The starting design was a 115-residue nanobody modelled against a helical face of Clostridium flavodoxin and its neighbouring loops. All structures and binding effects described here were computed, and none is an experimental result.

Target sequence: MKKVSIIYWSLGGNIEVLANVIADSAKEHGAEVILKHVADADVEDVRNADAVAFGSPAKDSTKIEQREMHPFIENLSELKFENKECILFATYGWIENTFMDIWKKEMKSYGFNIIGDLAVKESPTKAQIEHAKELGKMLAQ

Starting nanobody: QLQLVESGGGLVQAGGSMRLSCAASRNIDYSVMGWHRQAPGKQRELVAKISYRYIRYADSVKGRFTISRDNTKNTVYLQMNSLKVEDTAVYYCAAYEQGIFERYWGQGTQVTVSS

Predicted starting complex, target first:
């Protein structure tokens, strides 16, 4: 059974919606899923997973959430992952979504294999919900 | 604009102790901060990293060095005990800010450990 960890930051907003859609899809496709707010996550939740997903709202055009998610992600920088499958999902407001390209580069430099991403402006559309389901399927396979 | 100023370096005999300080020009409560070092002819390497939740040390210094912070003074410290000649290097304070390709670095402070 493939182990999938989904780790996100949210205050009960659209990131949590996306996280649950991805988690439910991964479970439906046979994964053992851990779904955690980043404040409850540990580095071992990433190490012990076969695939991971990270979710964050944008702080601005270049940055993800800075109080809890960024320190968690930076703490992974020294662990040298070996091509671990990873997806990234995010929400943003009236800004450019340049942060996703920057975040992908960061995760690749830590040894993650970025197999997909989804950045949603404010609320997800029906098509974006279907995309989130596809990401969950990819994590499970 | 973040500025980092190191202090506390100098000459010390092997087995001795030294404390480095890094004063930041703005609030660092939720910043990820660290110390790196560069010995002559070698690449810069991580020594220690600290955030509000996490502390990490290089294996070569674990048990001998302690990183800490005083958020009321916007200052990060590196307490270095049981110093070895191999610890001789320029020590740099760093701030790890997402969204830029280069970290913020201080000017560096020389630590020289004599036998």
């Amino acid at each position: 059974m493939k182990k999938v960890s989904i780790i996100y930051w949210s205050l009960g907003g659209n990131i949590e919606v996306l996280a649950n859609v991805i988690a439910d899809s991964a479970k439906e496709h046979g994964a053992e899923v851990i779904l955690k707010h980043v404040a409850d996550a540990d580095v071992e939740d990433v190490r012990n997973a076969d695939a991971v997903a990270f979710g964050s709202p944008a702080k601005d055009s270049t940055k993800i959430e800075q109080r809890e998610m960024h320190p968690f992600i930076e703490n992974l920088s020294e662990l040298k992952f070996e091509n671990k499958e990873c997806i990234l999902f995010a929400t943003y407001g009236w800004i450019e979504n340049t942060f996703m390209d920057i975040w992908k580069k960061e995760m690749k430099s830590y040894g993650f294999n970025i197999i997909g991403d989804l950045a949603v402006k404010e609320s997800p559309t029906k098509a974006q919900i279907e995309h989130a389901k596809e990401l969950g399927k990819m994590l499970a396979q | 604009q973040l500025q980092l100023v190191e202090s506390g370096g100098g000459l010390v005999q092997a087995g001795g102790s030294m404390r480095l300080s890094c004063a930041a020009s703005r609030n660092i409560d939720y910043s990820v901060m660290g110390w790196h070092r560069q010995a002559p002819g070698k690449q810069r390497e991580l020594v220690a990293k600290i955030s509000y939740r996490y502390i990490r040390y290089a294996d070569s210094v674990k048990g001998r060095f302690t990183i800490s912070r005083d958020n009321t003074k916007n200052t990060v410290y590196l307490q270095m005990n049981s110093l070895k000649v191999e610890d001789t290097a320029v020590y740099y304070c760093a701030a790890y800010e997402q969204g830029i390709f280069e970290r913020y670095w201080g000017q560096g402070t020389q630590v020289t450990v004599s036998s």

Numbering runs sequentially along each chain, without an antibody scheme. The nanobody's CDR2 lay along a target helix, with K49 forming salt bridges to target E74 and E78, and Y54 resting on target P71, F72 and N75. In CDR3, E97 paired with target K63, while Q98 hydrogen-bonded to target Q66, E106 and the I64 backbone.

## Trial 1

Y30D+Q98I was predicted to diminish binding, so the start remained the working design. The variant could not be placed reliably. Y30 had leaned on target R67, and isoleucine cannot make Q98's side-chain hydrogen bonds, so either swap could have been responsible.

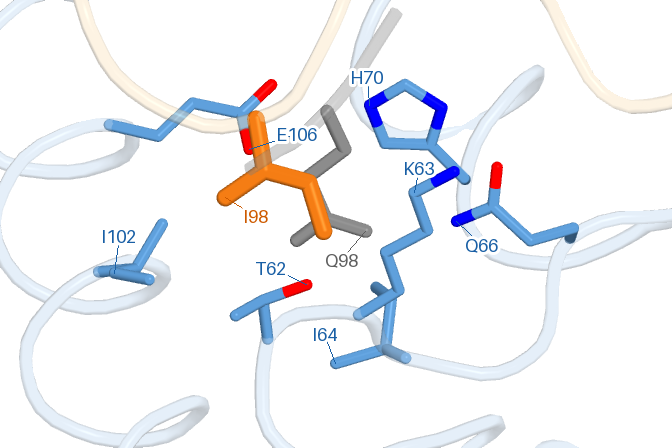
Q98I near target I64, Q66 and E106, with the old side chain gray, the new one orange and target residues blue. These views use one predicted model apiece and draw its polar contacts as dashes; some don't hold up in repeat predictions, and the text doesn't count them.

## Trial 2

Y52S+R56N boosted predicted binding and was carried forward. Y52 had lain against target E68 and P71, and R56 against target E78. Their smaller replacements only grazed the surface, and binder V32 and L46 also lost some packing. These reduced contacts did not explain the gain.

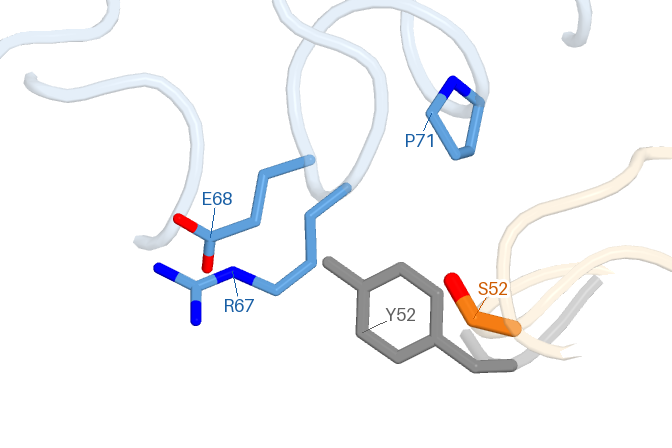
Y52S beside target R67, E68 and P71.

## Trial 3

With Q98Y+F101L, predicted binding diminished sharply, and the pair was dropped. Q98 had hydrogen-bonded to target I64 and Q66, while F101 touched target K105. No dependable pose emerged. Tyrosine may have been too bulky for the glutamine's polar site, but the swaps were not separated.

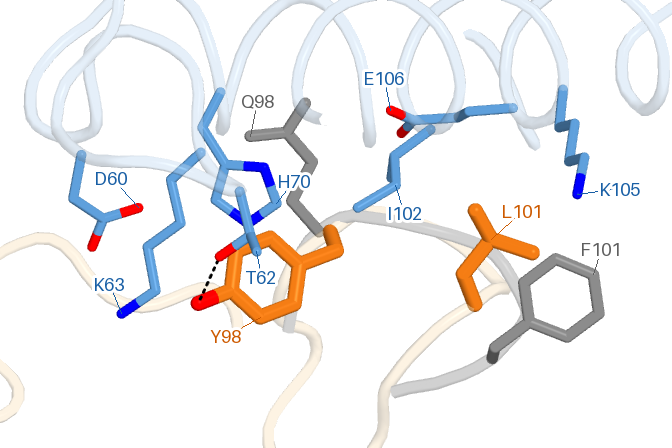
Q98Y+F101L among target K63, H70, I102, K105 and E106.

## Trial 4

K49S+S52R was predicted to diminish binding greatly and was set aside. Serine could not replace K49's salt bridges to target E74 and E78, and the new arginine risked repulsion from target R67, which S52 had brushed. Both explanations remained inferences, since the variant's placement was uncertain.

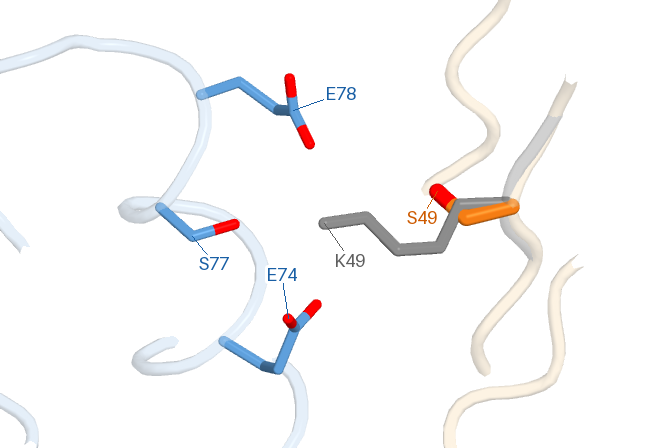
K49S laid onto the earlier pose, beside target E74, S77 and E78.

## Trial 5

The neighbouring swaps R53K+Y54L strongly diminished modelled binding and were discarded. R53 had hydrogen-bonded to the target backbone at V38 and A41, and Y54 had covered target P71, F72 and N75. The variant lacked a convincing pose, perhaps because it needed arginine's branched hydrogen-bonding group, tyrosine's flat ring, or both.

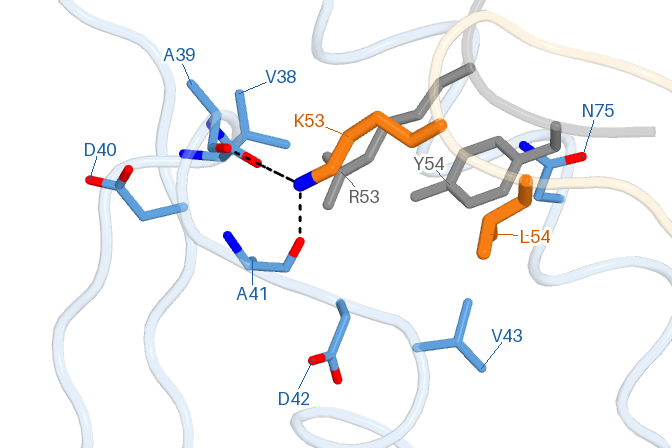
R53K+Y54L near target V38, A41 and N75.

## Trial 6

Y30D+Y96R was predicted to boost binding and entered the working design. D30 exchanged the tyrosine's contact with target R67 for salt bridges to target K59 and K63 and packing against Q66. R96 gave up a backbone hydrogen bond to target H70 but formed a salt bridge with target E74. Backbone hydrogen bonds around CDR2 also rearranged, and binder E97 lost its bridge to target K63. Charge pairing plausibly helped, though this trial alone credited neither swap.

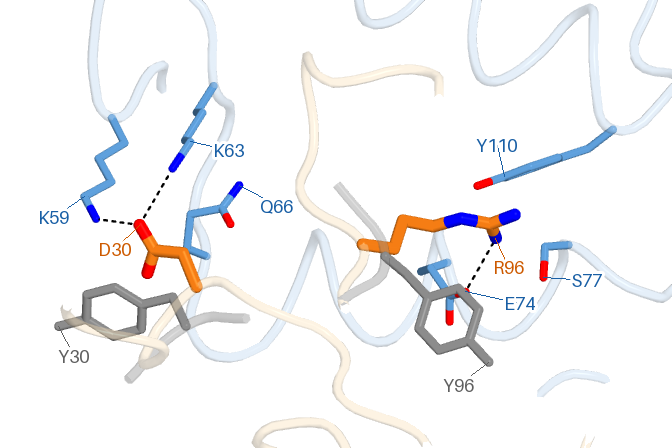
Y30D+Y96R near target K59, K63, Q66 and E74, with the old binder laid onto the new pose.

## Trial 7

D30Y+G99K diminished predicted binding, leaving the working design unchanged. Y30 met target Q66 and R67 but lacked the aspartate's salt bridges. K99 leaned on target T62, whereas glycine had skimmed target I102. Lost charge pairing or the added lysine could each have contributed.

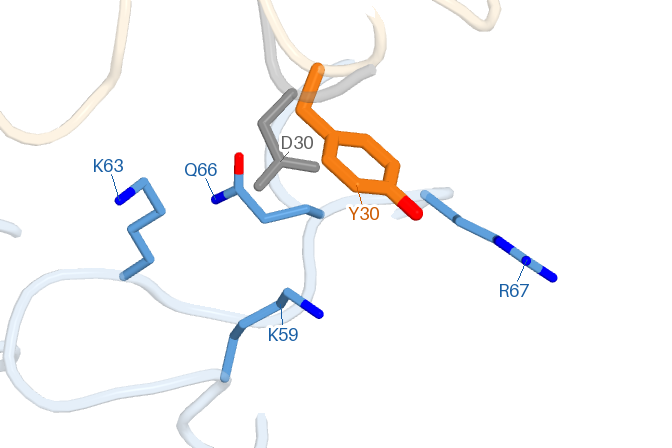
D30Y beside target K59, K63, Q66 and R67.

## Trial 8

The single reversion R96Y boosted modelled binding and was kept. Tyrosine stayed against target E74 and traded the salt bridge for a hydrogen bond to target E106. A ring with a polar tip apparently suited this site better than a positive charge, which pointed to D30 as the source of the gain in trial 6.

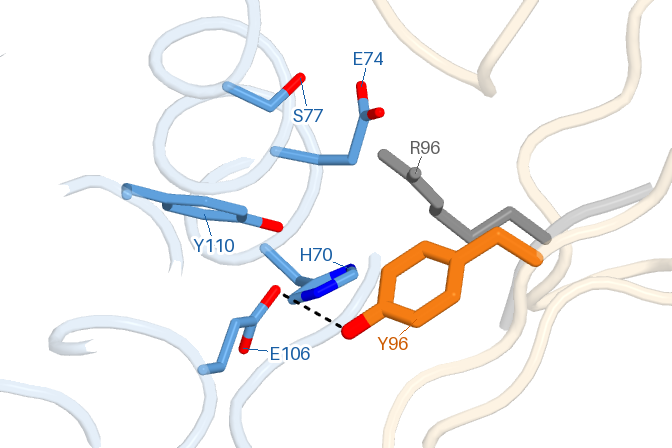
R96Y among target H70, E74, E106 and Y110.

## Trial 9

D30L was predicted to diminish binding, so aspartate stayed. Leucine touched target R67 but could not pair with target K59 or K63. Among other shifts, binder R53 and Y96 lost hydrogen bonds to target E68 and E106, respectively. A purely nonpolar side chain seemed a poorer match for this basic loop.

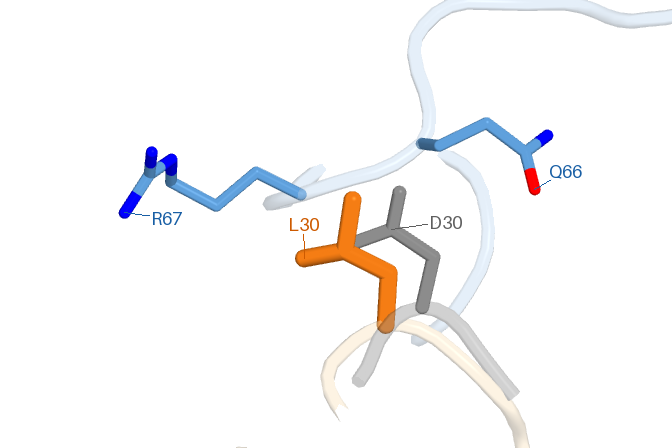
D30L beside target Q66 and R67, with the old binder laid onto the new pose.

## Trial 10

S31L+R103Y left predicted binding essentially unchanged and was not adopted. Neither original residue had a lasting contact with the target. L31 made none either, and Y103 only brushed target E74, consistent with both positions lying at the margin of the interface.

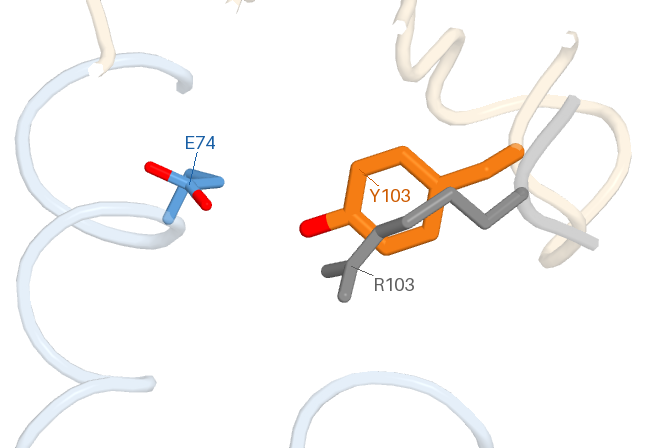
R103Y near target E74.

## Trial 11

After Y54H+G99E, computed binding was greatly diminished, and neither swap was retained. The variant had no trustworthy pose. Histidine offered a smaller, more polar ring to target P71, F72 and N75, while glutamate added bulk and charge where glycine had lightly met target T62 and I102. Either might have disrupted the fit.

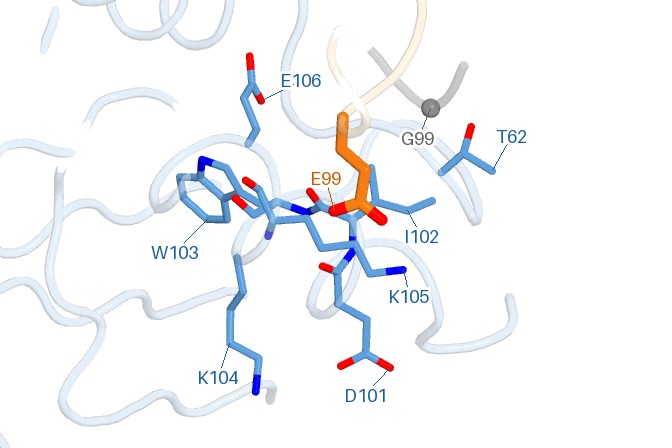
G99E laid onto the earlier pose, near target T62, I102 and E106.

## Trial 12

D30Y+F101L+R103Y was predicted to boost binding, and all three swaps were carried forward. Where F101 had reached only target K105, L101 nestled against target I102, K105 and E106. Y30 replaced the aspartate's salt bridges with packing and a hydrogen bond to target R67, while Y103 made no stable contact. Leucine's broader fit was a plausible source of the gain, but it was not isolated.

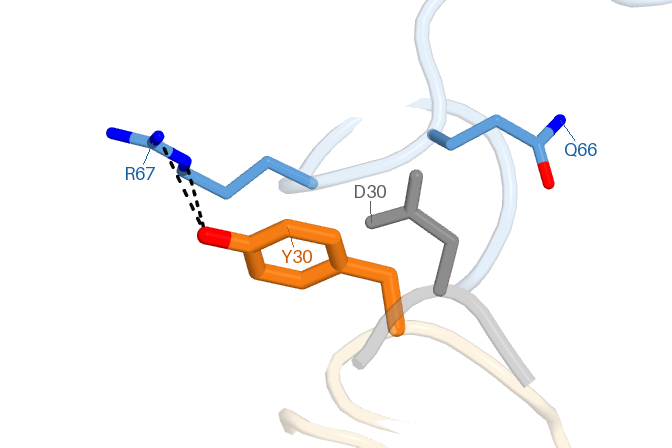
D30Y beside target Q66 and R67, with the old binder laid onto the new pose.

## Trial 13

S51A+G99R severely diminished predicted binding and was rejected. Both positions lost their light contacts, and the nanobody shifted, breaking the hydrogen bond from R53 to target V38 and the contact of Q98 with target K63. Arginine may not have fitted where glycine allowed a close approach, although S51A could also have mattered.

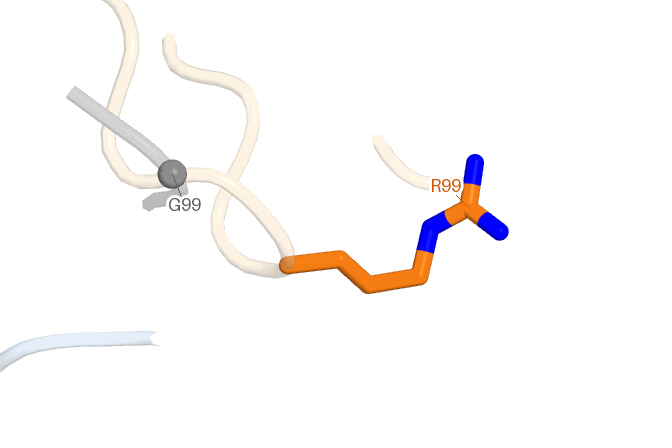
G99R, with the old binder laid onto the new pose and no target residue close enough to draw.

## Trial 14

On its own, L101I was predicted to diminish binding sharply, so leucine remained. Isoleucine held none of leucine's contacts with target I102, K105 and E106, and binder E97 lost a salt bridge to target K63. Because the two side chains are isomers, shape was the likely cause: branching nearer the backbone may have prevented a fit against the helix.

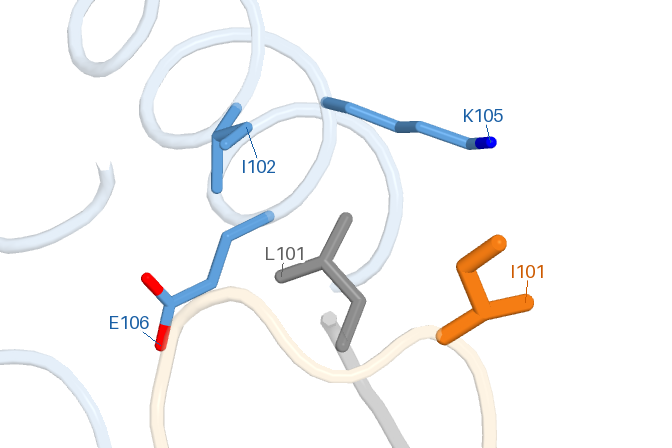
L101I beside target I102, K105 and E106.

## Trial 15

V32Y+E97Y greatly diminished modelled binding and was not kept. Y32 added contact with target P71 to that with E74, but Y97 merely lay against target K63, where glutamate had formed a salt bridge. Binder K49 and N56 also lost packing against target E78. The missing charge or crowding by the new rings may have outweighed the added contacts.

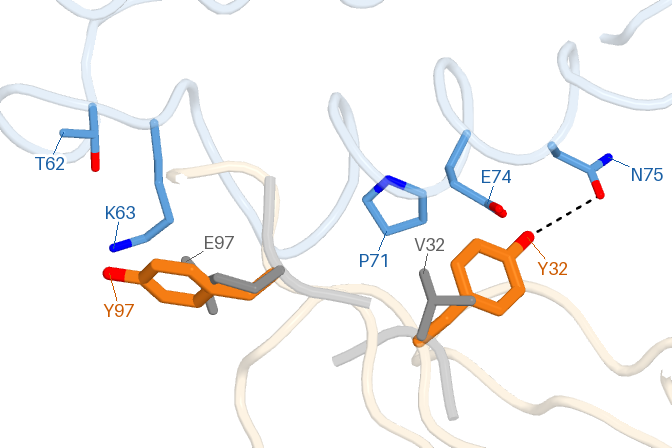
V32Y+E97Y near target K63, P71 and E74.

## The final design

The best design overall came from trial 12, with predicted binding far stronger than at the start. It carried Y52S+R56N+F101L+R103Y, positions 30 and 96 having returned to tyrosine.

Final nanobody: QLQLVESGGGLVQAGGSMRLSCAASRNIDYSVMGWHRQAPGKQRELVAKISSRYINYADSVKGRFTISRDNTKNTVYLQMNSLKVEDTAVYYCAAYEQGILEYYWGQGTQVTVSS

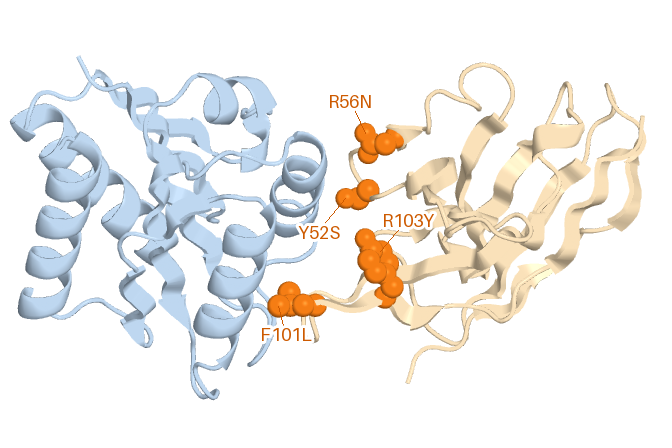
The final complex, with the target pale blue, the binder pale orange and side chains that differ from the start as orange spheres.

In CDR2, the predictions favored lysine at 49 facing target E74 and E78, arginine at 53 reaching the target backbone, and tyrosine at 54 over target P71, F72 and N75, together with small polar residues at 52 and 56. In CDR3, they favored glutamate at 97 opposite target K63 and a hydrogen-bonding glutamine at 98. These preferences rested on combined swaps.

Single swaps gave firmer support for tyrosine over arginine at binder position 96, and for leucine over isoleucine at 101, against target I102, K105 and E106. Position 30 accommodated aspartate or tyrosine depending on the accompanying swaps, both being able to make polar contacts with the target's basic loop. The predictions argued against leucine there, against removing the charges at 49 or 97, and, though it was never tested alone, against replacing the binder's G99 with a long charged side chain.